User: A histidine sits on a helix of my target, the ribonuclease P protein component from an unclassified Armatimonadota bacterium. How does my nanobody meet the surface around it?

Target: MKGPSKRRFDEIYNQGRRFRGDFLTLIVTPGQGLVGIATSKKLGAKPQRNRQKRRIRAMISTQMQPTTQDWVLVVGMKCLRTEYATLRIELTHLIGEANSWVGGSASS

Starting nanobody: QVQLQESGGGLVQPGGSLRLSCAASGTIPSRSILGWYRQAPGKERELVASILGSSNTAYAESVEGRFTISRDNVKNTLYLQMNSLKPEDTAMYYCRDISSDSWGQGTQVTVSS

A model of the two together, with the target as the first chain:
Amino acid sequence: MKGPSKRRFDEIYNQGRRFRGDFLTLIVTPGQGLVGIATSKKLGAKPQRNRQKRRIRAMISTQMQPTTQDWVLVVGMKCLRTEYATLRIELTHLIGEANSWVGGSASS
Amino acid sequence: QVQLQESGGGLVQPGGSLRLSCAASGTIPSRSILGWYRQAPGKERELVASILGSSNTAYAESVEGRFTISRDNVKNTLYLQMNSLKPEDTAMYYCRDISSDSWGQGTQVTVSS
Repeated sequence: MKGPSKRRFDEIYNQGRRFRGDFLTLIVTPGQGLVGIATSKKLGAKPQRNRQKRRIRAMISTQMQPTTQDWVLVVGMKCLRTEYATLRIELTHLIGEANSWVGGSASS
Repeated sequence: QVQLQESGGGLVQPGGSLRLSCAASGTIPSRSILGWYRQAPGKERELVASILGSSNTAYAESVEGRFTISRDNVKNTLYLQMNSLKPEDTAMYYCRDISSDSWGQGTQVTVSS
């Protein structure tokens, strides 16, 4: 799983289409399979936020990765109190929405 | 504030089946993530199963293949079908709207010969 450069991260974050869940928000653009993770500063200090990023990266390993999209996944504050299996259910749902939408709206 | 009420617990022999129901006092959004938890005496409460929508489900390894979570959005009801019950399934079972962090009061399941 490859992460975007800072510049590409900011482009995805600012320009991408958002798919919002209770714990996660998936931000999507056309792309080449880059996956970035953003955490709220309200999640805690940098070491704690980096730990959450590593856990989320492990969750989205080989079977969830995009091929023709770039993603930024935003980790909300509720994530800290939520089981890994539940977060995976929500992410799978958001990915499904993004795949259906991009296929329908990418023609312009 | 949605209130949740479990029912369907009871005493059952090993290998038996029970169906738990969780009725909500109001409309639960179709995007809410719902779940069943259990707490055995002296143990921490654990997630048993969760569901988003009608078919996006996850299960604890200890119950996979034996338990089935489902929901009826028209009736605002969450279900847990429990088959091939074992003594280690004995616990207080709670339904939860995970999205809103709302809990039911629990229903006892006891599996004993």

Model: The nanobody's Leu52 rests against that histidine, His93, while its Asn56 and Ala58 cover target Ile89. Binder Ile33 and Ile98 lie against target Phe23 and Thr86, and binder Arg31, Tyr37 and Ser99 make polar contacts with target Glu97, Glu83 and Asp22, respectively. Numbering is sequential along each chain, not an antibody scheme.

All structures and outcomes here come from computation, not experiment. Each variant is built from and compared with the template, the best design so far.

User: What happens with Arg31→Asn, Asn56→Trp and Thr57→Ala in the nanobody?

Model: This variant comes out far behind in the prediction, with no reliable placement on the target. It removes a CDR1 salt bridge to target Glu97 and a CDR2 hydrogen bond to the backbone of target Ile89, which binder Thr57 only grazes. Either loss could matter.

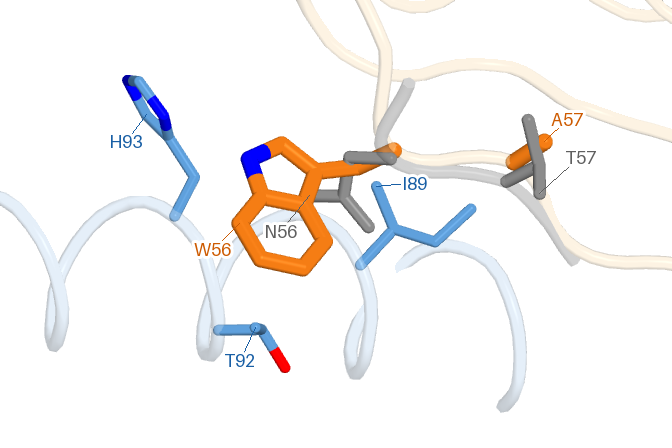
Asn56→Trp and Thr57→Ala overlaid on the template's pose near Ile89, Thr92 and His93, with old side chains gray, new ones orange and target residues blue. These views use one predicted model apiece and draw its polar contacts as dashes; the text goes by what most predictions agree on, which may be fewer bonds.

User: And Ile33→Asn, Asn56→Met and Ala58→Met?

Model: Together they fall far behind, and the pose is uncertain. Binder Ile33, in CDR1, normally presses against target Phe23, Thr86 and Glu90. A polar amide probably suits that aromatic ring poorly, though both methionines also replace residues touching target Ile89.

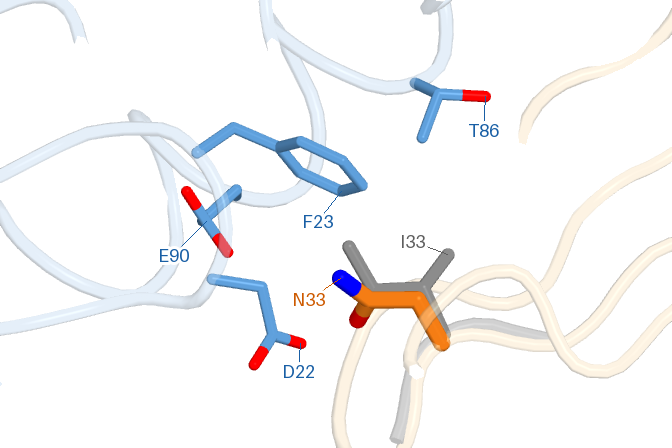
Ile33→Asn overlaid near target Asp22, Phe23, Thr86 and Glu90.

User: What about Ser99→Asp alone?

Model: The prediction puts it far behind. This CDR3 serine hydrogen-bonds to target Asp22. No dependable pose emerges, but aspartate would replace a hydrogen-bond donor with a negative charge beside another, so repulsion is a likely cause.

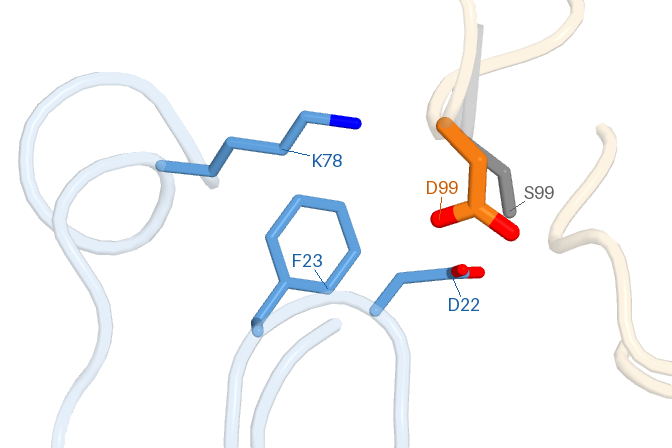
Ser99→Asp overlaid near target Asp22, Phe23 and Lys78.

User: How do Arg31→Leu, Leu52→Phe and Arg96→Asn fare?

Model: They come out far behind, without a settled pose. The binder loses two positive charges, one paired with target Glu97 and one just brushing target Glu83, and puts a rigid ring where leucine meets target His93. Losing charge may hurt on this acidic surface, but the effects cannot be separated.

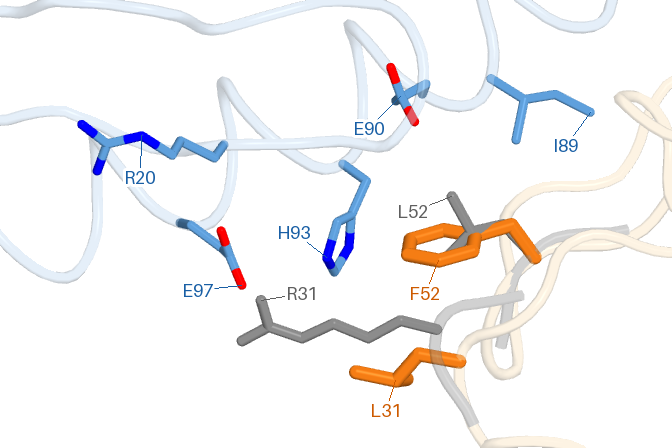
Leu52→Phe and Arg31→Leu overlaid near target Arg20, Glu90, His93 and Glu97.

User: Suppose the swaps are Arg31→Ala, Leu52→Trp and Ala58→Glu.

Model: That variant lands far behind. Its contacts cannot be read reliably, but alanine cannot form the salt bridge to target Glu97, tryptophan may crowd target His93, and glutamate would bring a charge against the target's nonpolar Ile89.

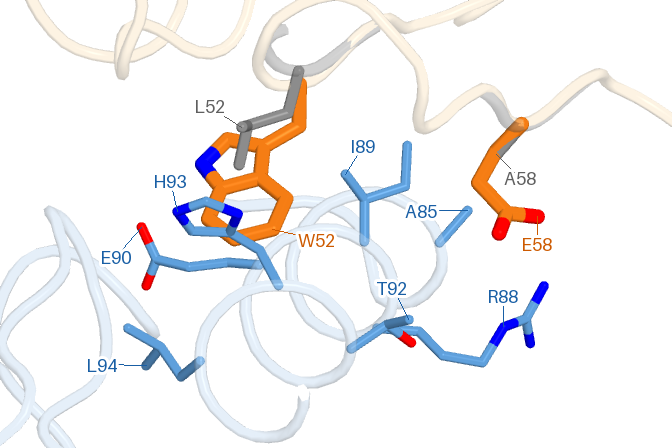
Leu52→Trp and Ala58→Glu overlaid near target Arg88, Ile89, Glu90 and His93.

User: What do Ile51→Val, Asn56→Gly and Ser99→Tyr do?

Model: They leave the design far behind in the prediction, its position unresolved. Binder Ile51 hardly reaches target Ile89, whereas the other swaps remove side chains that hydrogen-bond to that residue's backbone and to target Asp22. Those losses are plausible causes, though neither is isolated.

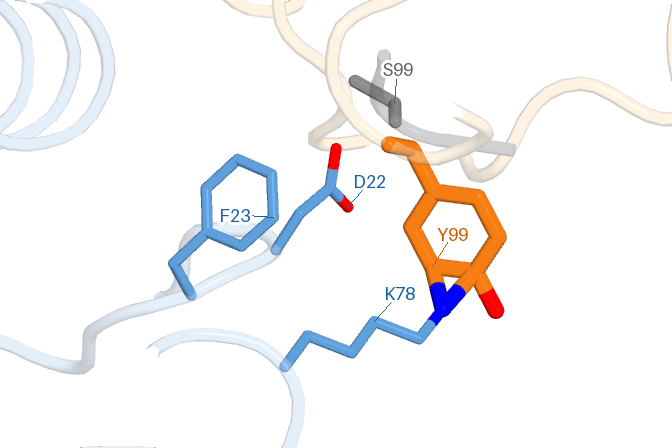
Ser99→Tyr near target Asp22, Phe23 and Lys78.

User: And Leu52→Tyr by itself?

Model: It comes out behind. The CDR2 leucine nestles against target His93, and a longer, flat ring may fit that space less well. There is no trustworthy pose to confirm this.

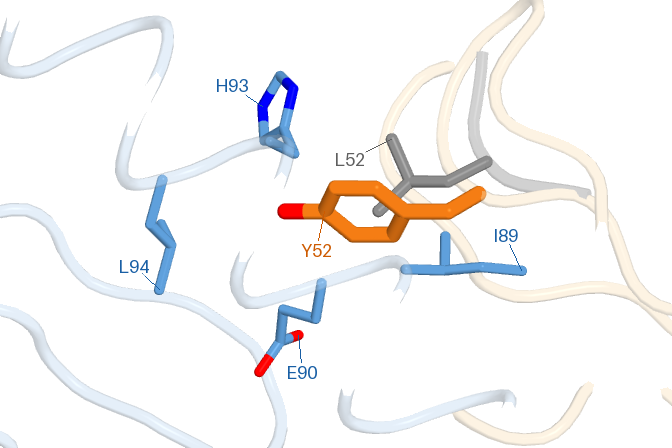
Leu52→Tyr overlaid near target Ile89, Glu90, His93 and Leu94.

User: What about Leu52→His?

Model: This also falls behind, with no clear placement. Histidine is smaller than tyrosine, so size may not be the whole story. Both results suggest that leucine's branched, nonpolar shape suits the contact with target His93 better than a polar ring.

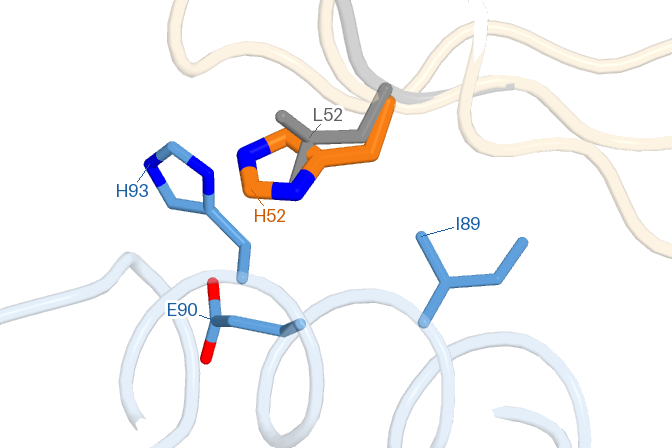
Leu52→His overlaid near target Ile89, Glu90 and His93.

User: How about Ser50→Arg, Ala58→Thr and Ser99→Val?

Model: The prediction places them far behind and leaves their contacts uncertain. Valine lacks the hydroxyl that bonds to target Asp22. Arginine may be too long where serine skims target Thr86 and Ile89, and threonine adds polarity beside that same isoleucine.

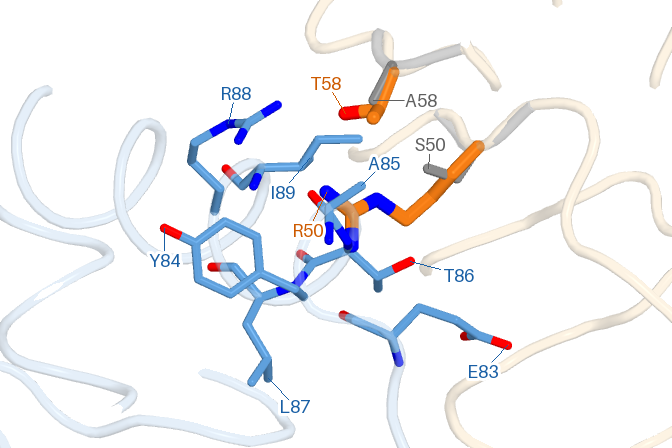
Ser50→Arg and Ala58→Thr overlaid near target Glu83, Ala85, Thr86 and Ile89.

User: And Ser50→Met, Leu52→Asn and Thr57→Met?

Model: This CDR2 variant ends up far behind, lacking a convincing pose. Two small residues that scarcely touch the target become long ones, and the leucine against target His93 turns polar. Crowding and lost packing could both contribute.

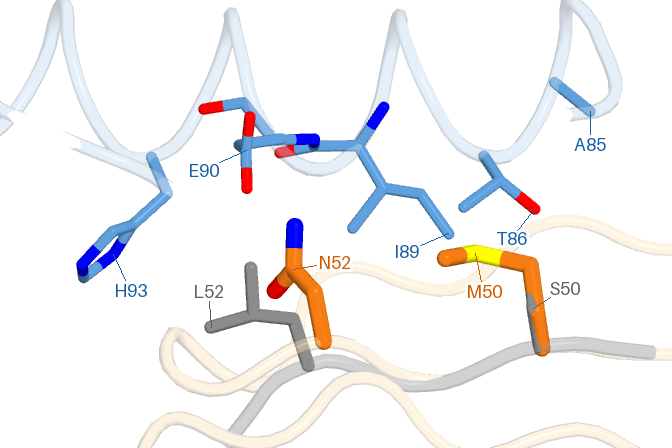
Leu52→Asn and Ser50→Met overlaid near target Thr86, Ile89, Glu90 and His93.

User: What does Ile98→Trp do?

Model: It comes out far behind. The CDR3 isoleucine fits against target Phe23 and Thr86. Tryptophan is also hydrophobic, so its bulk or shape is the likelier problem, although its placement is unreliable.

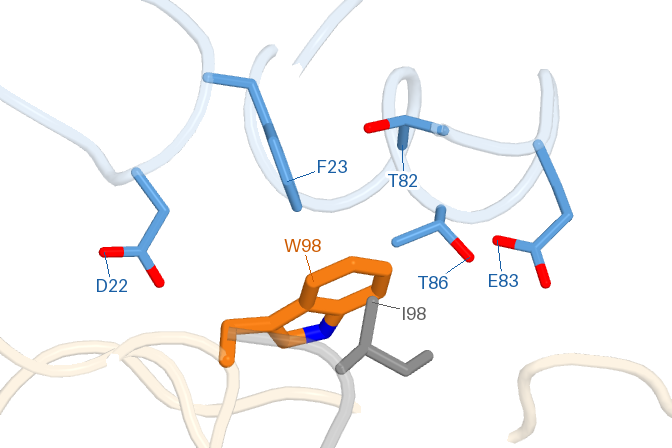
Ile98→Trp near target Asp22, Phe23, Glu83 and Thr86.

User: What about Arg31→Ser, Ser50→Tyr and Ile98→Phe?

Model: They trail far behind the template, with no firm pose. The salt bridge to target Glu97 is removed, and two aromatic rings would need room near target Thr86. Any of these changes could be responsible.

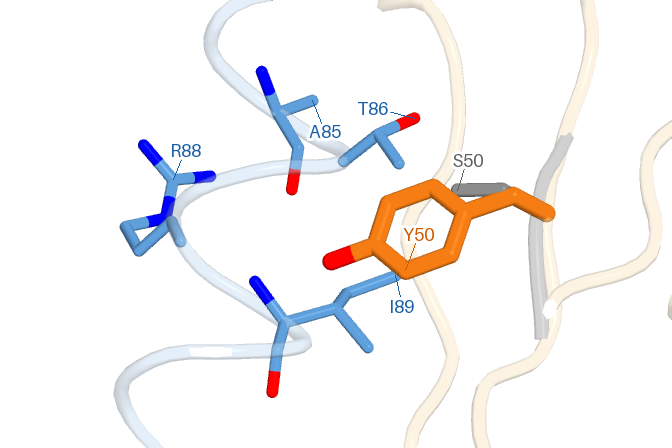
Ser50→Tyr overlaid near target Ala85, Thr86, Arg88 and Ile89.

User: And Asn56→Leu alone?

Model: It comes out far ahead in the prediction and becomes the template. Asparagine touches target Ile89 and hydrogen-bonds to its backbone; leucine leans on target His93 instead. Binder Ser50 also gains a hydrogen bond to target Thr86. These new contacts seem to outweigh the lost ones.

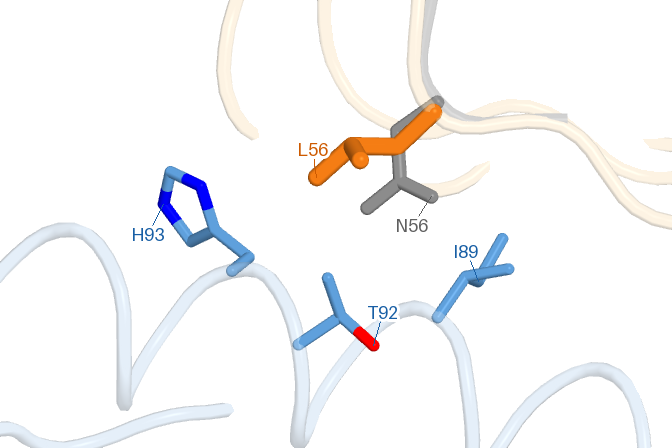
Asn56→Leu near target Ile89, Thr92 and His93.

User: How does Ile33→Leu fare on that template?

Model: It falls far behind, and the binder can no longer be placed with confidence. The two side chains are isomers, differing in where they branch. The contact with target Phe23, Thr86 and Glu90 therefore seems to depend on shape, though an effect on the loop itself is possible.

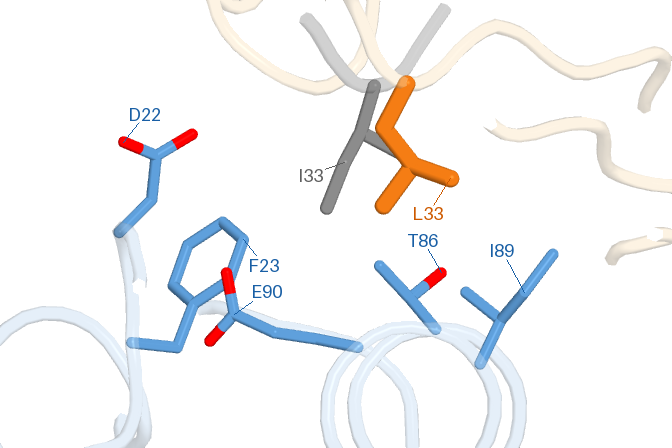
Ile33→Leu near target Phe23, Thr86, Ile89 and Glu90.

User: What happens with Leu56→Asn, Ala58→Ile and Ser100→Thr?

Model: The variant comes out ahead, and all three swaps enter the template. The pose shifts. The restored Asn56 keeps leucine's contact with target His93 and adds hydrogen bonds to its side chain and backbone. Binder position 58 moves from target Ala85 to Thr92 and His93, while position 100 has no steady contact before or after.

Binder Ile33 leaves target Phe23 and Thr86 for His93, to which binder Ser50 now hydrogen-bonds. In the framework, Leu47 gains contact with target Ile89 and Tyr37 loses its bond to target Glu83. Gathering around the histidine may explain the gain, but no single swap can take the credit.

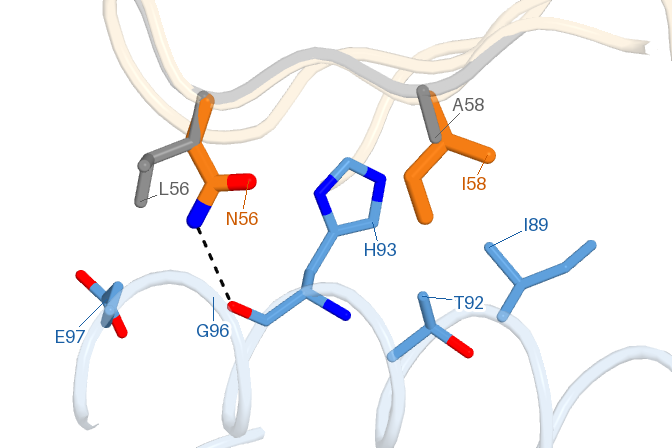
Leu56→Asn and Ala58→Ile near target Ile89, Thr92, His93 and Glu97, with the old binder overlaid on the new pose.

User: And Arg31→Asn, Ser50→Trp and Ser99→Thr?

Model: These come out far behind, with no credible pose. All three original side chains make polar contacts: Arg31 with target Glu97 and the backbone of target Arg20, Ser50 with target His93, and Ser99 with target Asp22. Threonine keeps a hydroxyl, but the lost charge or tryptophan's bulk could disrupt this network.

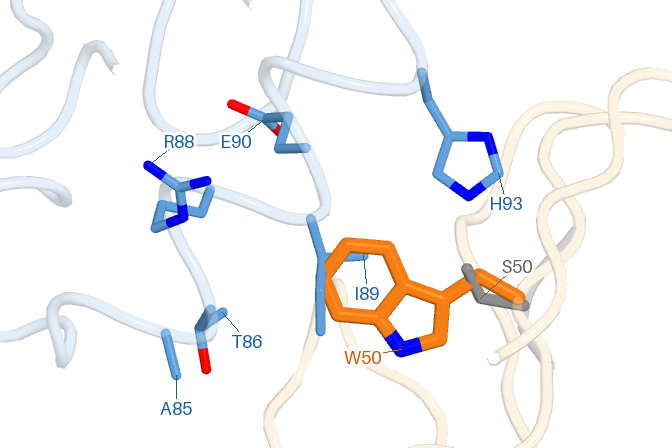
Ser50→Trp overlaid near target Thr86, Ile89, Glu90 and His93.

User: What about Ile51→Phe?

Model: The prediction leaves it far behind, its placement doubtful. Binder Ile51 only grazes target His93, so the contacts do not explain the drop. The ring might disturb the nanobody's own packing beneath CDR2.

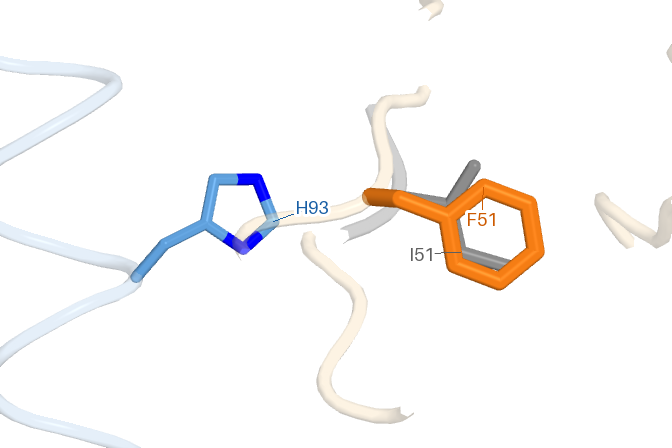
Ile51→Phe overlaid near target His93.

User: How do Ile51→Gln, Ile98→Tyr and Ser99→Tyr fare?

Model: They come out far behind. Binder position 51 still just brushes target His93, and Tyr98 keeps the contact with target Ile89 while adding Thr86. Binder Tyr99 still touches target Asp22, but serine's hydrogen bond gives way to bonds from the binder's backbone to target Asp22 and Lys78. These contacts do not readily explain so large a drop; a polar residue at 51 might unsettle the fold.

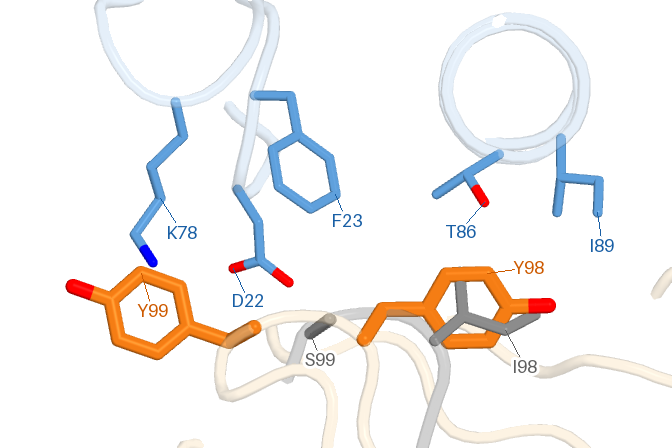
Ile98→Tyr and Ser99→Tyr near target Asp22, Phe23, Lys78, Thr86 and Ile89.

User: Which design is best overall, and what does this target want?

Model: The best is the current template: QVQLQESGGGLVQPGGSLRLSCAASGTIPSRSILGWYRQAPGKERELVASILGSSNTIYAESVEGRFTISRDNVKNTLYLQMNSLKPEDTAMYYCRDISTDSWGQGTQVTVSS

It differs from the start only by Ala58→Ile and Ser100→Thr, yet comes out far ahead of it in the prediction. Confidence in its modelled interface is moderate.

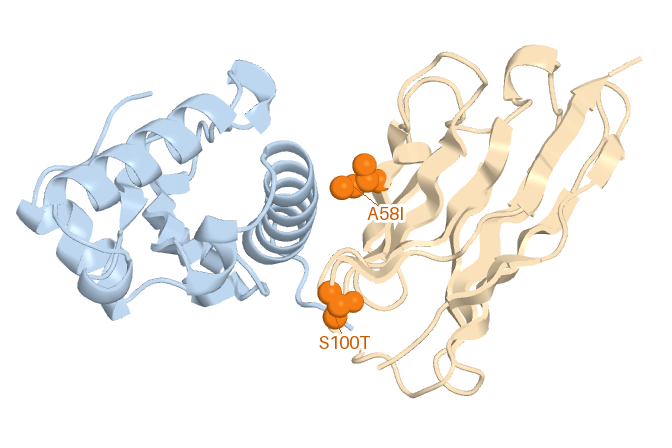
The final complex, with the target pale blue, the binder pale orange and side chains that differ from the start as orange spheres.

The predictions favor surrounding target His93 with branched nonpolar side chains, binder Ile33, Leu52 and Ile58, and small hydrogen-bonding partners, Ser50 and Asn56. Binder position 56 depends on context, since leucine is preferred alongside Ala58 and Ser100. Binder Leu47 and Ile98 cover target Ile89.

The target's acidic residues take complementary partners: binder Arg31 for Glu97, binder Arg96 for Glu83, and the hydroxyl of binder Ser99 for Asp22. Single swaps argue against the aromatic rings tried at binder positions 51, 52 and 98, a negative charge at 99, and even leucine at 33. The predictions also favor keeping Arg31 and a small residue at 50, though that evidence comes only from combined swaps.